User: How does a binder cover a helical surface where leucines and aromatic rings lie among charges of both signs? The target is a bacterial Pleckstrin homology domain-containing protein from Brochothrix thermosphacta, and the design is a 90-residue minibinder that meets it with two helices.

Target sequence: MSTLKALNDSKSEGLEKILHTINHLSSSNIHIRKHLEVSHRQSFTIYDMLSDAKIGSITANYQADTITIQSQVHSDIRLYTITEPKDYLKLLFYLSDIK

Starting binder: DEEEDEDEEEEEEREDFELIREIIALAKVAKELLEIMKKFMKIKIKAAKTKEEAKNIIKESDKEIIEFFKMLFLYIIKMIKKYKKKRKKS

Here is the predicted structure of the unmutated complex.
């Protein structure tokens, strides 16, 4: 297993754990489902907890060290560079209040 | 009403337990992220060409760890505020 693959797997695992935490927090009004995982990329779909409507998406690119969050409600795109684990906490702050 | 008081106390204990469970879940994720932080630092140090570069990497890693805990603490305060708001409305 290459060093790069091991790092990307660790980044992917970290993101999944943050999103899992958001799904289990009673204060969140969304739920997030994994959509696709291909090579160095992952995508997730954000749903409104009550209506079950798609309200956004999350796309991670581990080669570019980026996570992009698109809000379909606000027509907004947020880009995060994930070079440090504290950047995952920025996602938690943003996603807990996305509505 | 004694019956209503007892039910309210039980609900408050459940809500406190749920908050503690959520904090514990967050702490587990934070532990994983700190392990990733260590991995990143070690890789950067191995790639360092000079002793000065390695010292700067460690200094920046210490700075990032401090910022990580500051952000985690702020998130926990946010959770507690939301919990207190919910509790007072019920």
């Amino acid at each position: 297993m290459s060093t790069l693959k091991a790092l990307n797997d660790s980044k992917s695992e970290g993101l999944e754990k943050i999103l899992h935490t958001i799904n289990h927090l009673s204060s969140s009004n969304i739920h997030i489902r994994k959509h696709l995982e291909v090579s160095h990329r992952q995508s997730f779909t954000i749903y409104d907890m009550l209506s079950d409507a798609k309200i956004g998406s999350i796309t991670a690119n581990y080669q570019a060290d980026t996570i992009t969050i698109q809000s379909q409600v606000h027509s907004d795109i947020r880009l995060y560079t994930i070079t440090e684990p504290k950047d995952y906490l920025k996602l938690l702050f943003y996603l807990s209040d996305i509505k | 009403d004694e019956e209503e008081d007892e039910d309210e106390e039980e609900e408050e204990e459940r809500e406190d337990f749920e908050l503690i469970r959520e904090i514990i879940a967050l702490a587990k994720v934070a532990k994983e992220l700190l392990e990733i932080m260590k991995k990143f630092m070690k890789i950067k140090i191995k790639a360092a060409k000079t002793k000065e570069e390695a010292k700067n990497i460690i200094k920046e890693s210490d700075k990032e760890i401090i910022e990580f805990f500051k952000m985690l603490f702020l998130y926990i305060i946010k959770m507690i505020k939301k919990y207190k708001k919910k509790r007072k409305k019920s």

Expert: It has to bury nonpolar side chains while leaving charged ones with water or a partner. All structures here are predicted, and every binding outcome is computed from them rather than measured. Each variant is compared with the parent, the best design so far.

User: Binder Lys44, in the first helix, forms a salt bridge with target Glu84. I need a binder at least as good as the parent. Does Lys44→Tyr clear that bar?

Expert: Yes, it is predicted to match the parent, though a tie is not carried forward. The tyrosine rests against target Leu7, which may offset the lost salt bridge.

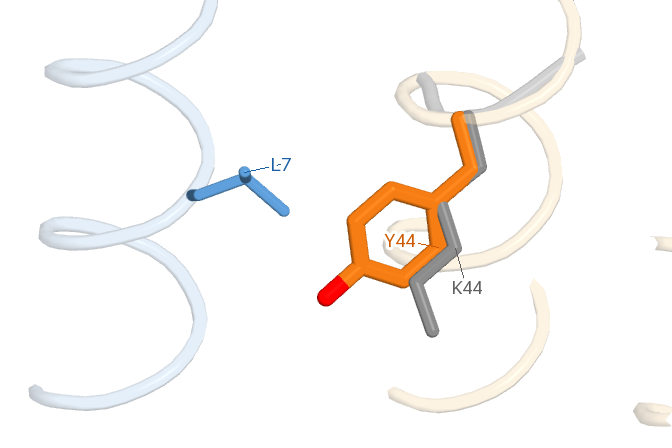
Lys44→Tyr near target Leu7, with the old binder overlaid on the new pose, the old side chain gray, the new one orange and target residues blue. In every panel, a dashed line is a polar contact in that particular model; some don't hold up in repeat predictions, and the text doesn't count them.

User: In the second helix, binder Tyr75 lies against target Leu25, Leu92 and Phe93. Does Tyr75→Phe weaken or strengthen binding?

Expert: Neither; predicted binding is steady, and tyrosine stays. Phenylalanine keeps those contacts and adds target Ser96, suggesting that the hydroxyl contributes little.

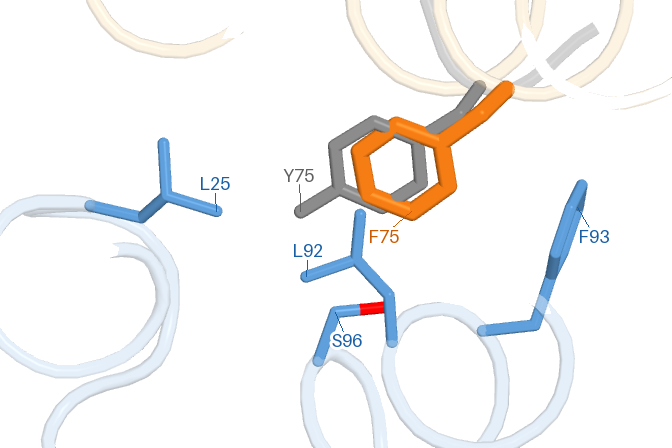
Tyr75→Phe with target Leu25, Leu92, Phe93 and Ser96.

User: Ala25, in the binder's first helix, only grazes target Thr21. Does Ala25→Val improve binding?

Expert: Yes, in the prediction, and this variant becomes the parent. Valine brushes target Thr21 and His24. It may fill a little space, but such light contacts don't clearly explain the gain.

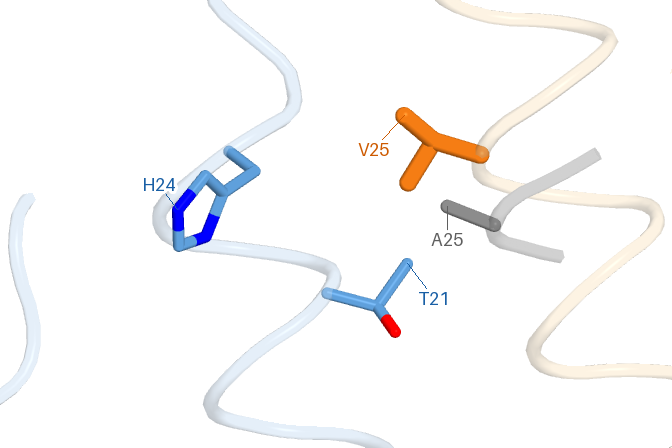
Ala25→Val with target Thr21 and His24.

User: Binder Tyr75 now touches target Leu92, Phe93 and Ser96. Would the Tyr75→Arg variant bind more weakly than the parent, or more strongly?

Expert: More strongly, the prediction suggests, so Arg75 is kept. It still touches target Phe93 and forms a salt bridge with Asp97. That pairing probably drives the gain, which comes even though binder Glu22 loses its hold on target Leu25 and Ser26.

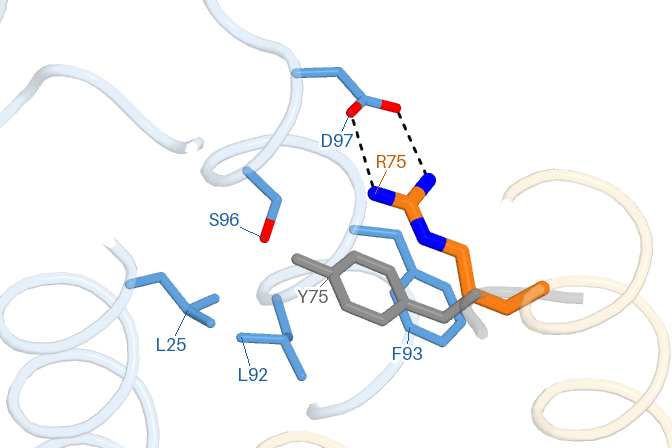
Tyr75→Arg with target Leu25, Leu92, Phe93, Ser96 and Asp97.

User: Binder Ile36, in the first helix, sits against target Glu13 and Lys17. Is the Ile36→Met variant at least as good as the parent?

Expert: Yes, it is predicted to surpass the parent, and replaces it. Methionine settles against target Gly14 and Pro85, while binder Val29, Leu33 and Met37 gain contacts. Its flexible, unbranched chain plausibly fits the space that glycine leaves open.

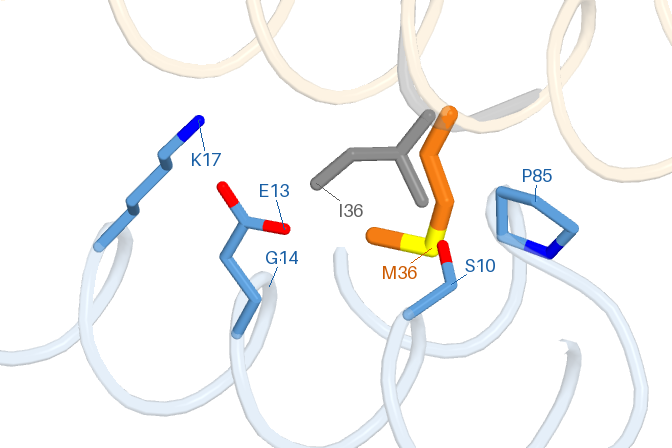
Ile36→Met with target Glu13, Gly14, Lys17 and Pro85.

User: Binder Met37 touches target Pro85 and Lys86, and binder Phe40 covers target Leu7, Ser10, Lys11 and Pro85. Binder Ile43 meets target Thr3, Ala6 and Leu7, and binder Leu72 meets target Leu89. Together, do Met37→Leu, Phe40→Glu, Ile43→Val and Leu72→Ala weaken or strengthen binding?

Expert: They greatly weaken predicted binding, so the parent stays. Glu40 trades the ring's packing for a hydrogen bond to target Ser10. Leu37 loses target Lys86, Val43 loses target Thr3, and Ala72 hardly reaches target Leu89. Thinner nonpolar packing is the likely cause, but no single edit can be blamed.

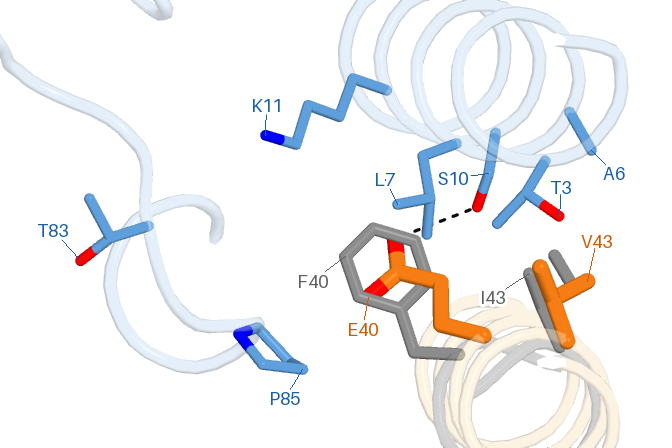
Phe40→Glu and Ile43→Val with target Thr3, Ala6, Leu7, Ser10, Lys11 and Pro85.

User: Binder Glu32, in the first helix, leans on target Lys17 and forms a salt bridge with it. Does Glu32→Pro improve binding?

Expert: No, modelled binding gets worse, and Glu32 stays. Proline scarcely contacts that lysine and cannot pair with its charge. Lacking a backbone amide hydrogen, it may also disturb the helix.

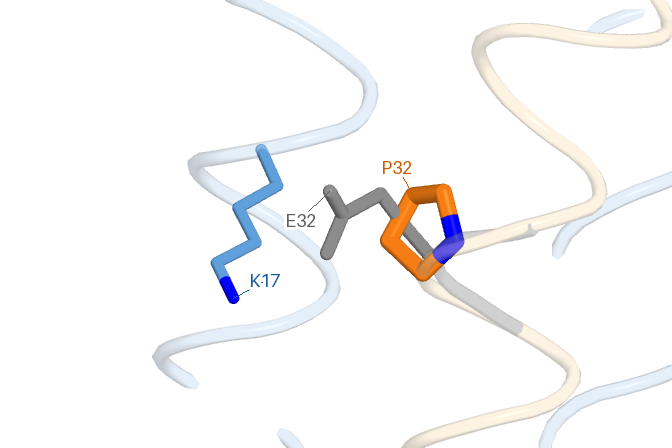
Glu32→Pro with target Lys17.

User: One turn away, binder Val29 nestles against target Ile18, Thr21 and Leu92. Would Val29→Tyr make binding weaker or stronger?

Expert: Much weaker, by prediction, so valine stays. Tyrosine keeps those partners and adds target Lys17, but binder Glu32 loses its salt bridge and binder Leu33 loses target Pro85 and Tyr88. The ring probably crowds its neighbours out of position.

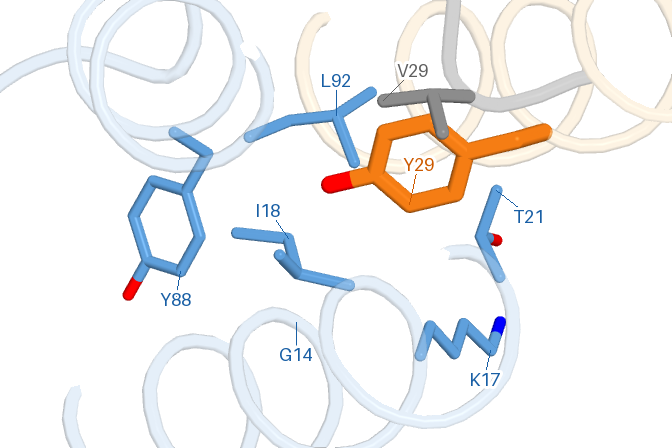
Val29→Tyr with target Lys17, Ile18, Thr21, Tyr88 and Leu92.

User: Binder Arg75 touches target Phe93 and pairs with Asp97. I need to match the parent or beat it. Does Arg75→Glu manage that?

Expert: No, it is predicted to fall far short, and is dropped. Glutamate still touches target Phe93, but the salt bridge is gone, and its negative charge likely repels target Asp97.

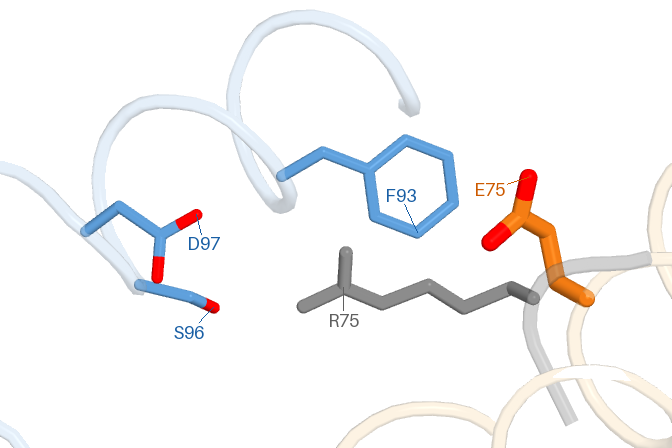
Arg75→Glu with target Phe93, Ser96 and Asp97.

User: Binder Met36 rests on target Gly14 and Pro85. Does Met36→Arg weaken or strengthen binding?

Expert: It sharply weakens computed binding, so methionine stays. Arginine hydrogen-bonds to target Ser10 and pairs with target Glu13, which loses its salt bridge to binder Lys39. The variant seems to give up a snug nonpolar fit merely to exchange one charge pair for another.

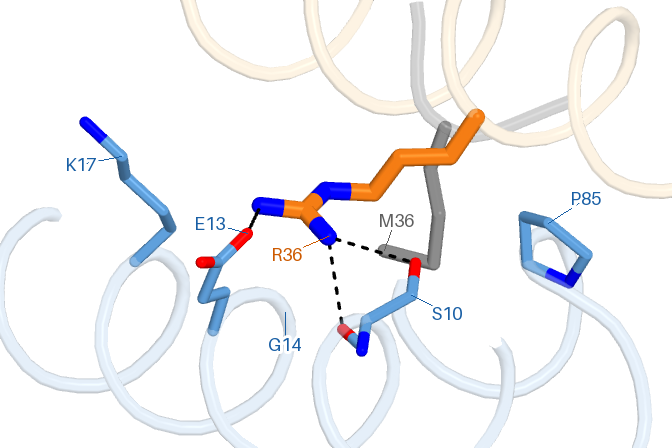
Met36→Arg with target Ser10, Glu13, Gly14 and Pro85.

User: Does Arg75→Gln improve binding, given that the binder's arginine contacts target Phe93 and Asp97?

Expert: No, predicted binding is far worse, and the parent stands. Glutamine keeps the contact with target Phe93 but forms no salt bridge. Polarity alone apparently cannot replace the positive charge.

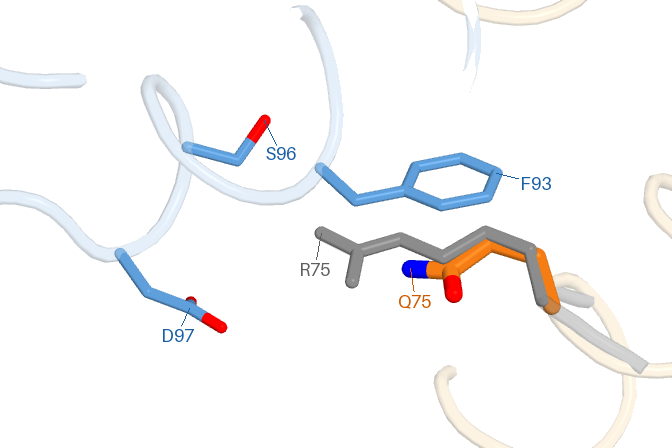
Arg75→Gln with target Phe93, Ser96 and Asp97.

User: Binder Val29 contacts target Ile18, Thr21 and Leu92. Would the Val29→Met variant bind more weakly or more strongly?

Expert: Weaker binding is expected, so it is set aside. Methionine gains target Lys17 but loses Leu92, and binder Leu33 and Leu72 also lose contacts. As with tyrosine, the site seems to prefer something compact.

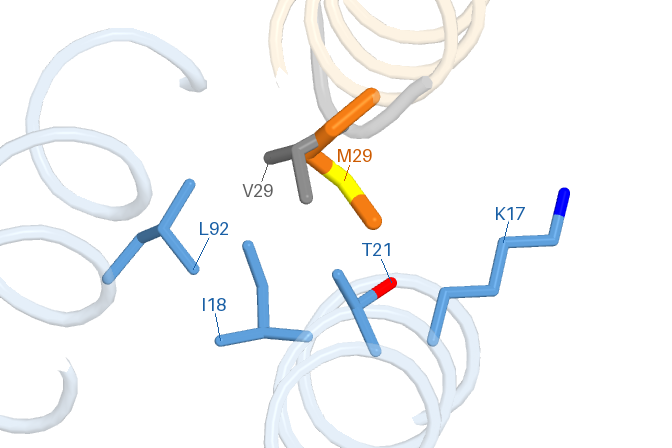
Val29→Met with target Lys17, Ile18, Thr21 and Leu92.

User: Binder Leu33, in the first helix, sits among target Ile18, Pro85, Tyr88 and Leu89. Does Leu33→Tyr at least equal the parent?

Expert: No, it falls far short in the prediction and is not kept. The binder cannot be placed reliably, so its new contacts are unknown. The ring may simply be too large for this spot.

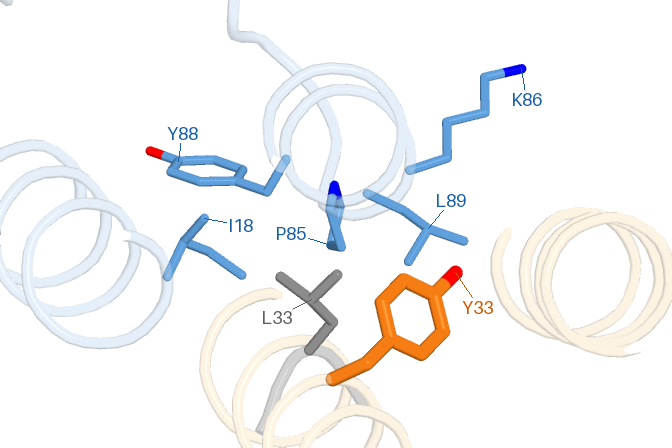
Leu33→Tyr with target Ile18, Pro85, Tyr88 and Leu89.

User: Does Arg75→Ile, replacing the binder's partner for target Phe93 and Asp97, weaken or strengthen binding?

Expert: It weakens modelled binding by a wide margin, so arginine remains. Isoleucine lies against target Leu89 and Phe93, but that nonpolar contact apparently cannot repay the lost salt bridge.

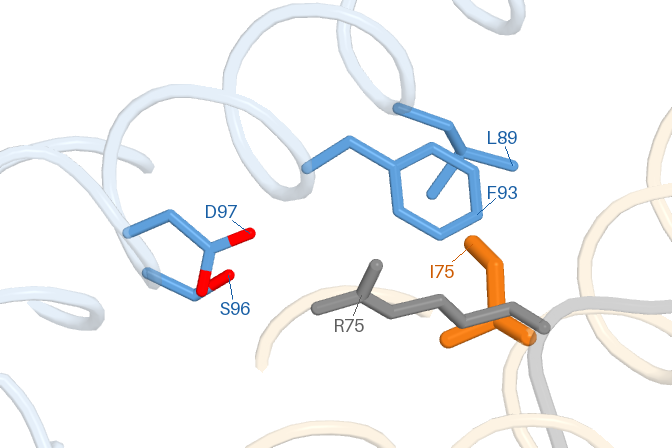
Arg75→Ile with target Leu89, Phe93, Ser96 and Asp97.

User: Binder Leu33 still touches target Ile18, Pro85, Tyr88 and Leu89. Does Leu33→Val improve binding?

Expert: Yes, predicted binding improves, and this is the new parent. Of those target residues, valine keeps only Pro85, so the contacts don't explain the gain. Perhaps a smaller side chain lets the helices settle more easily, which would also fit the tyrosine result.

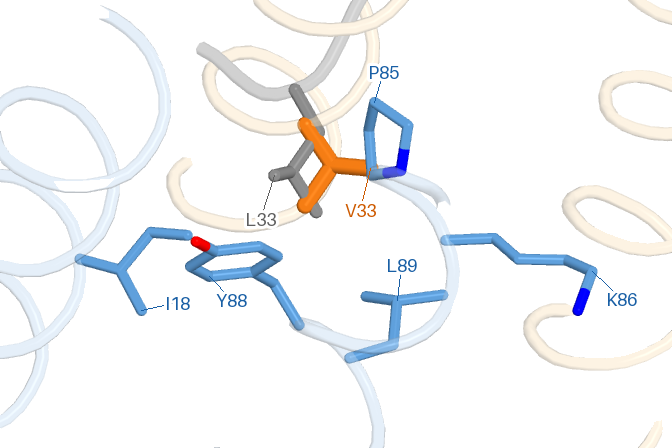
Leu33→Val with target Ile18, Pro85, Tyr88 and Leu89.

User: Binder Glu18, in the first helix, has no lasting contact with the target. Would Glu18→Asn make binding weaker or stronger?

Expert: Probably neither; the predictions are roughly equal, and the parent is unchanged. Asparagine finds no consistent partner either.

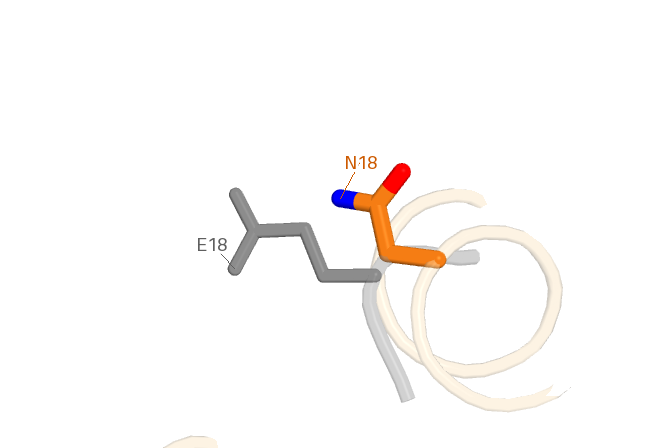
Glu18→Asn, with no target residue close enough to draw.

User: Binder Lys82, in the second helix, has no stable target contact in this parent. Does Lys82→Arg meet the parent's standard?

Expert: Yes, it matches it in computed binding, so lysine stays. Arginine forms a salt bridge with target Asp97, perhaps adding little because binder Arg75 already pairs with that charge.

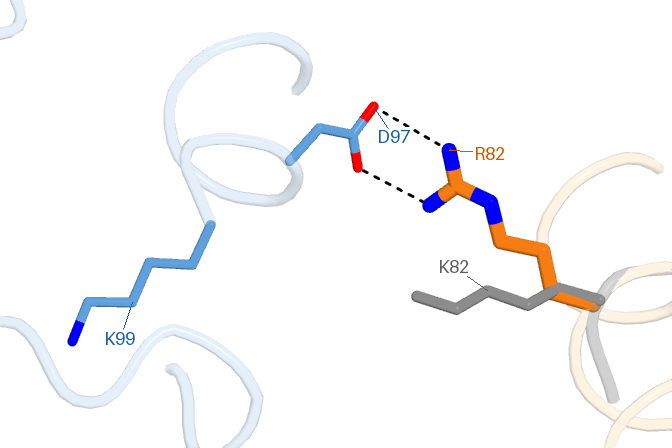
Lys82→Arg with target Asp97 and Lys99.

User: The binder's Glu13 and Glu18 have no steady partners, its Glu22 grazes target Ser27, and its Phe68 touches target Lys86 and Leu89. Together, do Glu13→Ala, Glu18→Asn, Glu22→Asp and Phe68→Trp weaken or strengthen binding?

Expert: They strengthen predicted binding, and all are carried forward. Asp22 lies against the target loop at Leu25 and Ser26, hydrogen-bonding to the backbones and side chains of Ser26 and Ser27. Binder Asn18 makes a backbone hydrogen bond to target Ser26, and binder Arg21 bonds to the backbone of target His24. Trp68 keeps only target Leu89, and Ala13 has no partner. The loop network is a plausible cause, but no edit can be credited individually, and Glu18→Asn alone is neutral.

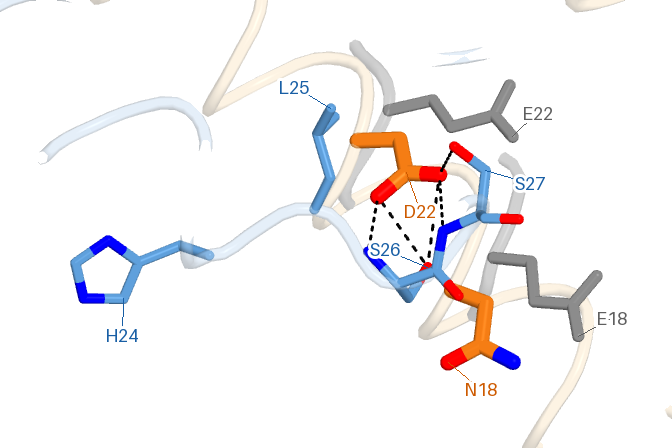
Glu22→Asp and Glu18→Asn with target His24, Leu25, Ser26 and Ser27.

User: Binder Arg21 bonds to target His24, and binder Val29 touches target Ile18, Thr21 and Leu92. Binder Glu32 now meets target Lys17 and Ile18 and hydrogen-bonds to Thr21, while binder Lys78 pairs with target Asp97. Do Arg21→Tyr, Val29→Gln, Glu32→Asp and Lys78→Leu together improve binding?

Expert: No, they make predicted binding far worse, and none is kept. No dependable arrangement of the complex emerges, so contacts can't explain the drop or assign blame, although enlarging Val29 is also unfavorable in other variants.

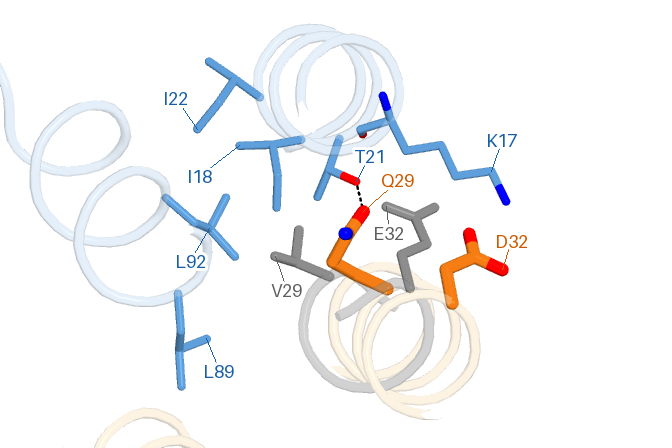
Val29→Gln and Glu32→Asp with target Lys17, Ile18, Thr21 and Leu92.

User: Which design is best overall, and what does this target want?

Expert: The best carries Glu13→Ala, Glu18→Asn, Glu22→Asp, Ala25→Val, Leu33→Val, Ile36→Met, Phe68→Trp and Tyr75→Arg. It is predicted to bind far better than the starting design, with a confidently modelled interface.

Final binder: DEEEDEDEEEEEAREDFNLIRDIIVLAKVAKEVLEMMKKFMKIKIKAAKTKEEAKNIIKESDKEIIEWFKMLFLRIIKMIKKYKKKRKKS

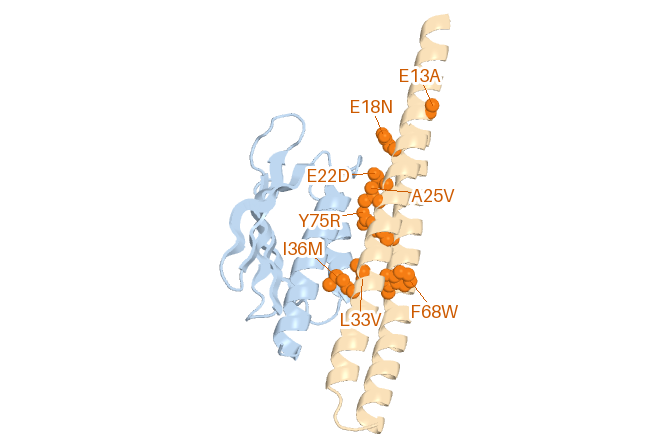
The final complex, with the target pale blue, the binder pale orange and side chains that differ from the start as orange spheres.

The predictions favor a nonpolar core with carefully sized side chains. That means compact valines at binder positions 29, facing target Ile18, Thr21 and Leu92, and 33, facing target Pro85 and Leu89. Valine also suits binder position 25, and flexible methionine suits 36, over target Gly14. Binder Met37, Phe40, Ile43 and Leu72 extend the packing, though they are tested only as a group.

Around that core, the predictions favor matched polar partners. The clearest is binder Arg75, which both touches target Phe93 and pairs with Asp97. Binder Glu32 suits the surface near target Lys17 and Thr21, and, less certainly, binder Asn18, Arg21 and Asp22 supply hydrogen bonds along target His24 to Ser27.

On the binder, the predictions argue against larger side chains at 29, tyrosine at 33, proline at 32, arginine at 36, and trading Arg75 for an acidic or uncharged residue. An added contact is no guarantee of progress, especially when neighbouring residues lose theirs.